User: What surface does this nanobody cover on its target, lipid A deacylase from Comamonadaceae?

Target: MLLSAFFAQRRPFALRTGGVLALLCLAGAQPALAQQPPAGAAADTPSVYLQAGRARGDTDGLTLGVTLPWRSFQHELWGGQLRGYWDVYVSRWSFDAAPGRSGHSTLLGVTPTLRYTPDQGRSPVFWEGGIGATYADKRYVTPDREFSTRFNFASHLGVGLQFGQRRQHELALRVQHVSNASIKKPNPGNNFVQLRYAMHF

Starting nanobody: EVQLVESGGGVVQPGGSLRLSCAASGFLFFLSAMSWVRQAPGKGPEWVSRITSDGEFTYYADSVKGRFTISRDNSKNTLYLQMNSLRPEDTALYYCARWLPFFDIYDSSSQGTLVTVSS

Computed backbone of the complex, before any changes:
Amino acid sequence: MLLSAFFAQRRPFALRTGGVLALLCLAGAQPALAQQPPAGAAADTPSVYLQAGRARGDTDGLTLGVTLPWRSFQHELWGGQLRGYWDVYVSRWSFDAAPGRSGHSTLLGVTPTLRYTPDQGRSPVFWEGGIGATYADKRYVTPDREFSTRFNFASHLGVGLQFGQRRQHELALRVQHVSNASIKKPNPGNNFVQLRYAMHF
Amino acid sequence: EVQLVESGGGVVQPGGSLRLSCAASGFLFFLSAMSWVRQAPGKGPEWVSRITSDGEFTYYADSVKGRFTISRDNSKNTLYLQMNSLRPEDTALYYCARWLPFFDIYDSSSQGTLVTVSS
């Protein structure tokens, strides 16, 4: 009965990002899966990943991306290891553009990302964050919010777990903020909570 | 299997009230935005109202603003439509529907619940 043209929306998804992140980070169920390879083995290889997320007001995002490690960037920090990588991706946002209508926007993004791995890189748990840029094929417009630009900045923080015999698998929980940093108004931004699965090769 | 089963329709005089319910199963209700749609005899479907997955935002067609209230109870997987100050033009078959924006797909009940407003 209802056709795909029948959509109405919406406000950003009201998920309390900090609470969700803390719960997943503390899900200690992964200690039995945490085999520790030599430090830096998986972190020095690229990965491919699939990522799903949701922003307030039920905007969904699906991302396919690759990570390209900075091979000569490694520093000790607080008894752990700091490394970096380029995160290059395509995302598709799906949202209500107007009452009863769906909207889609496809974004390309590049984000330099720093990753911190405790215990001199031996921990299966990592923290990461970055600030980068996105470019969309059309502006994001919904009944209650509108981006004024197709070029926007994307920043994120995340925590994750490496697993597998070579630590080639990663599962990460992230929050991402996309806005134009008030270069042009309106600039309401989008805050996504995201889950990423990555495989290093 | 996705199931959406509406109830609460009936015959009411102008100015009366009805409360529609939609029992949902077969999907993660708390992750889905939900809508009410109606179809009057001899007319195409008309969107009535929508509520976000967490219930934080609600939207209404101009023809029903101030008279209808959408709500949801995610613990019971149930969507509601409180209809007040009913008018004869509100006579229609009412459906609930879910929207899956990532796949650009929606599901609606094939049955609906009939609301008739007549004196």
């Amino acid at each position: 009965m209802l056709l795909s043209a029948f959509f109405a929306q919406r406000r950003p998804f009201a998920l309390r990002t900090g609470g969700v992140l803390a719960l997943l980070c503390l899900a200690g169920a992964q200690p039995a899966l945490a085999q520790q390879p030599p430090a830096g083995a998986a972190a020095d290889t690229p990965s491919v990943y699939l990522q799903a997320g949701r922003a307030r007001g039920d905007t969904d995002g699906l991302t396919l991306g690759v990570t390209l490690p900075w091979r000569s960037f490694q520093h000790e920090l607080w008894g752990g290891q700091l490394r970096g990588y380029w995160d290059v991706y395509v995302s598709r946002w799906s949202f209500d553009a107007a009452p009863g209508r769906s909207g889609h926007s496809t974004l390309l993004g590049v984000t330099p990302t720093l990753r911190y791995t405790p215990d001199q890189g031996r921990s299966p748990v990592f923290w990461e964050g970055g600030i980068g840029a996105t470019y969309a094929d059309k502006r994001y417009v919904t009944p209650d919010r509108e981006f004024s630009t197709r070029f926007n900045f994307a920043s994120h923080l995340g925590v994750g777990l490496q697993f597998g015999q070579r630590r080639q698998h990663e599962l990460a929980l992230r929050v991402q903020h996309v806005s134009n940093a008030s270069i042009k108004k309106p600039n309401p931004g989008n805050n996504f909570v995201q889950l990423r699965y990555a495989m290093h090769f | 299997e996705v199931q959406l089963v509406e109830s609460g329709g009936g015959v009411v005089q102008p100015g009366g009230s009805l409360r529609l319910s939609c029992a949902a199963s077969g999907f993660l209700f708390f992750l889905s935005a939900m809508s009410w749609v109606r179809q009057a005899p001899g007319k195409g479907p008309e969107w009535v109202s929508r509520i976000t997955s967490d219930g934080e935002f609600t939207y209404y067609a101009d023809s029903v603003k101030g008279r209808f209230t959408i709500s949801r109870d995610n613990s019971k997987n149930t969507l509601y439509l409180q209809m007040n100050s009913l008018r004869p033009e509100d006579t229609a078959l009412y459906y609930c529907a879910r929207w899956l924006p990532f796949f650009d797909i929606y599901d609606s009940s094939s049955q609906g619940t009939l609301v008739t407003v007549s004196s």

Reply: The site in question is mostly strands and loops, mixing charged, polar and nonpolar side chains, although the starting nanobody has no reliable placement there. Every structure here, and every verdict on whether binding rises, falls or holds, is computed rather than measured.

User: Call the best design so far the incumbent. Real talk, is P101K bad news for binding?

Reply: Binder P101 has no contacts to assign in the unplaced start. No, good news: predicted binding rises, and this becomes the incumbent. K101 lies against target D58 and S94, hydrogen-bonds to the D58 backbone, and bonds through its own backbone to target S102. Lysine plausibly helps by supplying a positive side chain and the backbone NH that proline lacks.

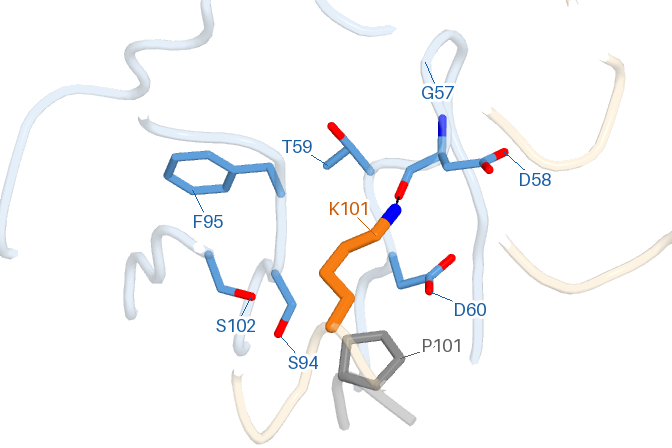
P101K near target D58, S94 and S102, with the old side chain gray, the new one orange and target residues blue. Each close-up shows one of several predicted models, with close polar atoms joined by dashes; some don't hold up in repeat predictions, and the text doesn't count them.

User: Does I105T make it a weaker binder?

Reply: Binder I105 only grazes target R11. No, predicted binding is about unchanged, so the incumbent stays. The binder shifts and T105 finds no lasting partner, suggesting that this side chain contributes little directly.

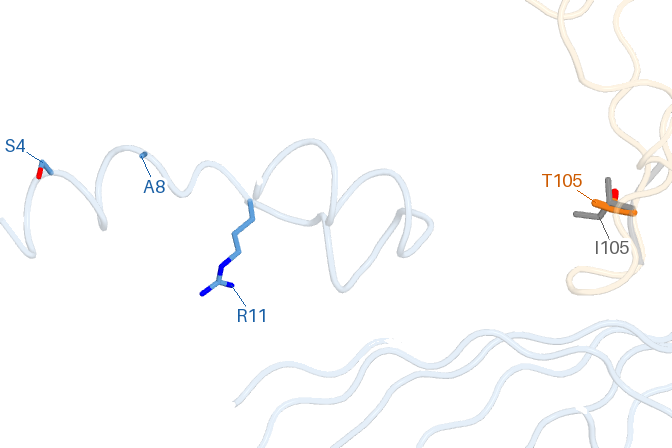
I105T with target S4, A8 and R11.

User: Following A33L, D107E and S108A, how does the binder compare with the incumbent?

Reply: Binder A33 brushes target D58, while the other two make no stable contact. It is predicted to bind worse and is dropped. No dependable pose emerges. Leucine may crowd D58, but this trial cannot separate the mutations.

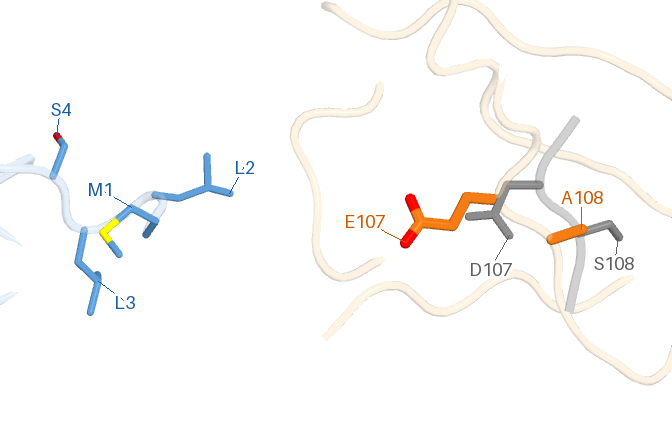
S108A and D107E with target M1, L2, L3 and S4.

User: Is D104N with I105P and Y106L an upgrade?

Reply: Binder D104 rests against target R101 and hydrogen-bonds to S102. Binder I105 grazes target R11, and Y106 touches target F7 and bonds to the G100 backbone. No, it's a large predicted downgrade, and the incumbent stays. The variant cannot be placed reliably. Lost charge, a lost hydroxyl or a proline-constrained loop could each be responsible.

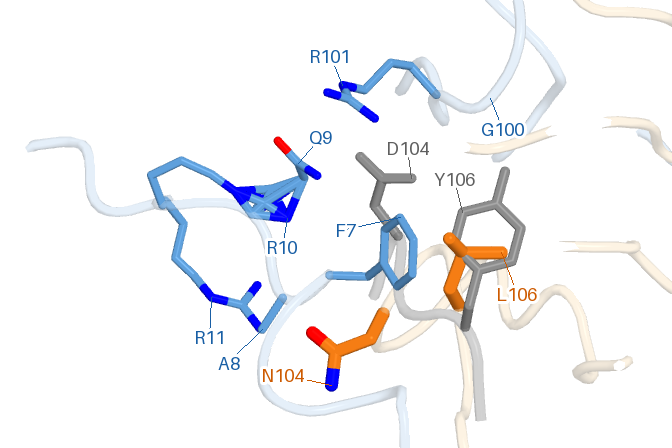
D104N and Y106L laid onto the earlier pose, with target F7, G100 and R101.

User: Is binding lost with R50K and F57T?

Reply: Binder R50 forms a salt bridge with target D96, and F57 leans on target R56 and G57. Yes, predicted binding declines sharply, so neither is kept. The pose becomes uncertain. Since lysine preserves the charge, the missing aromatic ring is a reasonable suspect, though it isn't tested alone.

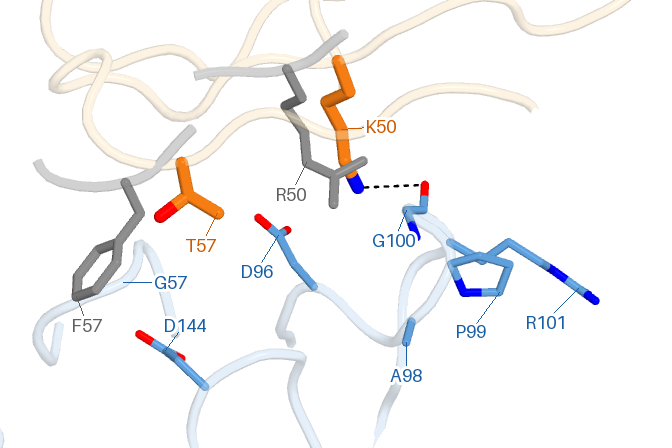
R50K and F57T with target G57, D96 and D144.

User: Is L31F something I'd regret ordering?

Reply: Binder L31 hydrogen-bonds through its backbone to target R54. Not really; computed binding is about the same, and the incumbent stands. F31 keeps that bond and adds packing against R54, but the pose moves and binder Y106 loses its packing on target G100, so the effects may cancel.

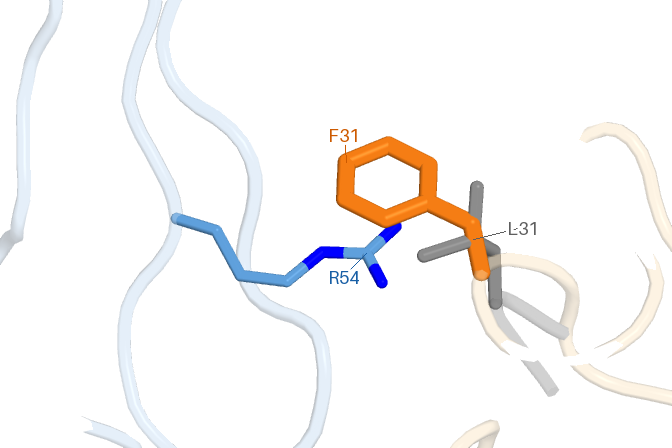
L31F with target R54.

User: Is L31F together with A33S and R50D bad news?

Reply: Binder L31 bonds to target R54, A33 brushes target D58, and R50 pairs with target D96. No, very good news: predicted binding rises greatly, and all three enter the incumbent. F31 lies against R54, S33 hydrogen-bonds to D58, and D50 merely skims target G100. In the shifted pose, binder Y59 bonds to target D144, and binder D54 moves away from the like-charged D58.

Since L31F alone is neutral, the gain probably needs one or both of the others. A small hydroxyl suits an aspartate partner, and the R50 salt bridge appears dispensable here.

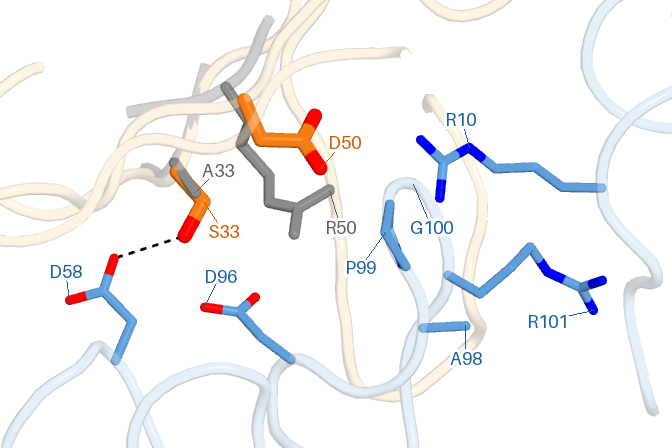
R50D and A33S with target D58, D96 and G100.

User: Do W99Y and Y106D make it a weaker binder?

Reply: Binder W99 sits against target D96, R101 and S102, while Y106 now just grazes target L3. Yes, it's predicted to be weaker, and both are dropped. Y99 scarcely reaches those partners, D106 meets target A8, and the shifted binder loses backbone bonds to target H104. The smaller ring may fill the space poorly, though D106 could share the blame.

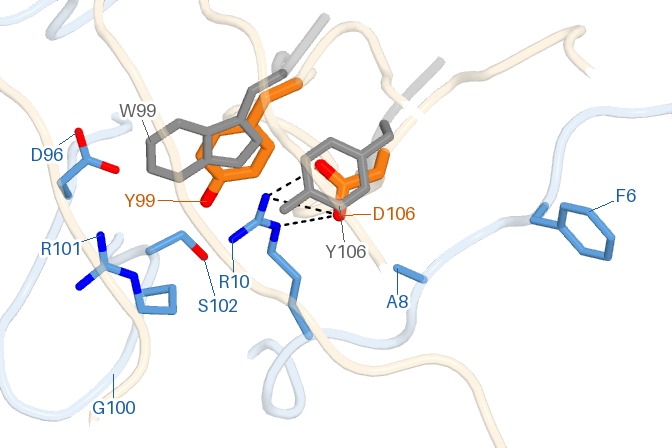
W99Y and Y106D with target A8, D96, R101 and S102.

User: Following I105D, how does the binder compare?

Reply: Binder I105 has no consistent partner now. The variant is modelled to bind worse than the incumbent, which stays. D105 brushes target F6, the pose shifts, and binder D104 loses its salt bridge with target R101. As threonine is tolerated earlier, the added charge may be what unsettles its neighbour.

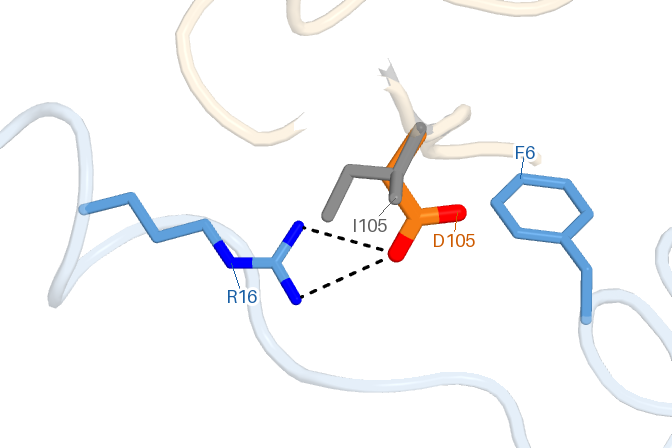
I105D with target F6 and R16, the old binder laid onto the new pose.

User: Is D54N with Y59H an upgrade?

Reply: Binder D54 makes no stable contact; Y59 touches target D96, P143 and D144, hydrogen-bonding to the last. Yes, it's a predicted upgrade and the new incumbent. N54 remains unengaged, H59 keeps the P143 and D144 contacts, and a shift restores binder Y106's bond to the target G100 backbone. The contacts don't clearly explain the gain; shedding negative charge near an acidic patch might help.

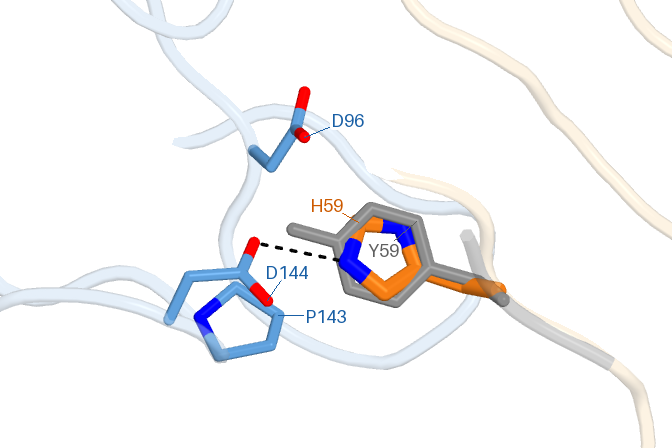
Y59H with target D96, P143 and D144.

User: Is binding lost with F31L, F102R and I105T?

Reply: Binder F31 lies against target R54, F102 bonds through its backbone to target H104, and I105 is unengaged. Yes, predicted binding declines steeply, and the incumbent stays. L31 keeps only its backbone bond, T105 skims target F7, Q9 and R10, and R102 trades the H104 bond for a salt bridge with target D60. Position 102 is the likeliest cause, since the other swaps matter little in an earlier design.

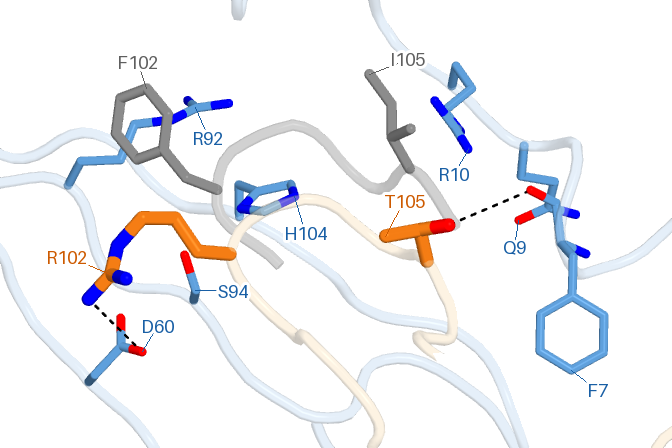
F102R and I105T with target F7, R10, D60 and H104.

User: Would I regret ordering F31L, S33R and I105E?

Reply: Binder F31 rests on target R54, S33 bonds to target D58, and I105 has no partner. Probably; predicted binding gets much worse, so none is kept. L31 loses its packing and E105 stays unengaged. R33 leaves D58 for the target G57 backbone and a salt bridge with D96, while binder W99 loses its packing there. The long arginine may displace a better arrangement, though it isn't isolated.

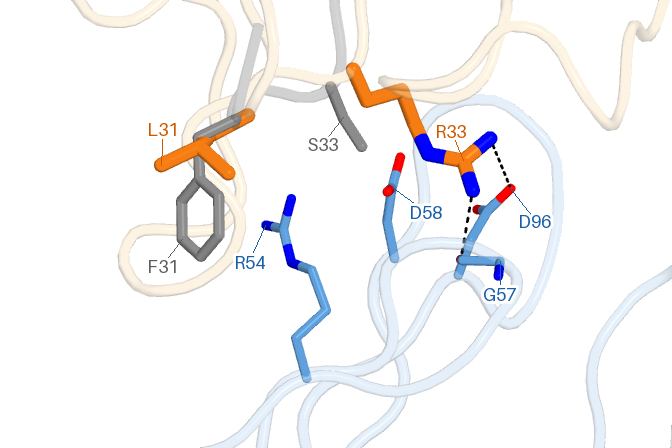
S33R and F31L with target R54, G57, D58 and D96.

User: Are F31D, S33L and K101L bad news?

Reply: Binder F31 and S33 engage target R54 and D58. K101 now pairs with target D96, touches F95, and bonds to G57 and S102. Yes, predicted binding suffers badly, and the incumbent stands. No trustworthy pose remains, perhaps because leucines cannot replace polar groups facing aspartates; losing the ring at 31 may contribute.

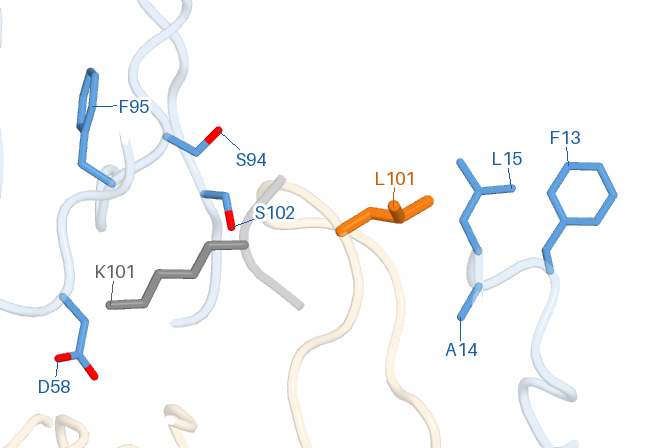
K101L laid onto the earlier pose, with target D58, F95 and S102.

User: Does D50L make it a weaker binder?

Reply: Binder D50 now sits near the like-charged target D96. Yes, it's predicted to be far weaker, so D50 stays. L50 hardly reaches D96, and as the pose shifts, binder W99 leaves D96 and F102 loses its bond to target H104. D50's own contacts don't explain its value; it may support the shape of the binding loops.

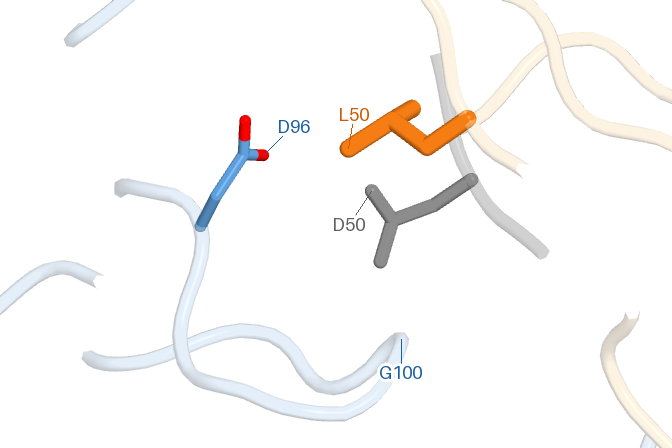
D50L with target D96 and G100.

User: Following S53D, how does the binder compare?

Reply: Binder S53 hydrogen-bonds to target D58 through both backbone and side chain. The variant is expected to bind far worse than the incumbent and is dropped. It has no reliable placement, probably because a hydrogen-bond donor becomes a carboxylate that repels D58.

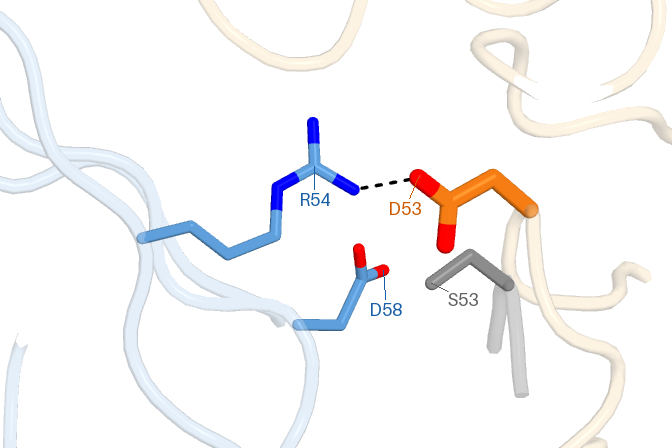
S53D with target R54 and D58.

User: Which design is best overall?

Reply: The one carrying L31F, A33S, R50D, D54N, Y59H and P101K. It is predicted to bind far better than the start, with a confidently modelled interface.

Final nanobody: EVQLVESGGGVVQPGGSLRLSCAASGFLFFFSSMSWVRQAPGKGPEWVSDITSNGEFTHYADSVKGRFTISRDNSKNTLYLQMNSLRPEDTALYYCARWLKFFDIYDSSSQGTLVTVSS

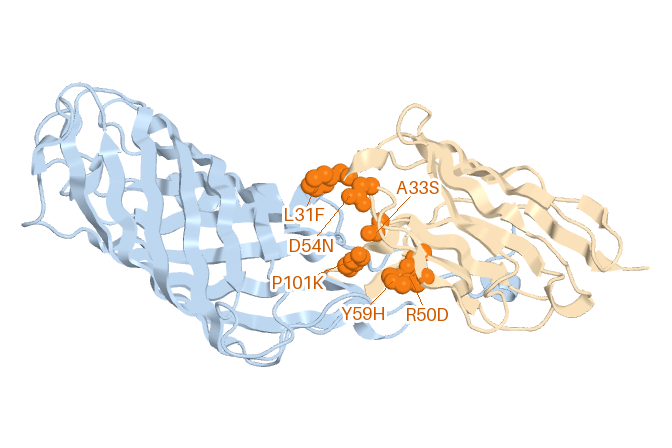
The whole final complex, with the target pale blue, the binder pale orange and side chains that differ from the start as orange spheres.

User: What does this target want from a binder?

Reply: The predictions favor small hydrogen-bond donors at binder 33 and 53 facing target D58, lysine at 101 by target D96, and aspartate over leucine at 50. Single mutations support the choices at 50, 53 and 101.

With less direct evidence, they favor aromatic side chains: binder F31 on target R54, F57 on target R56, and W99 across target D96 and R101. The modelled interface also uses hydrogen bonds from binder H59 to target D144 and from the F102 backbone to target H104, with acidic binder D104 holding target R101 and S102.

They argue against bulk at 33, aspartate at 53 or 105, and trading existing hydrogen bonds and packing for a new salt bridge.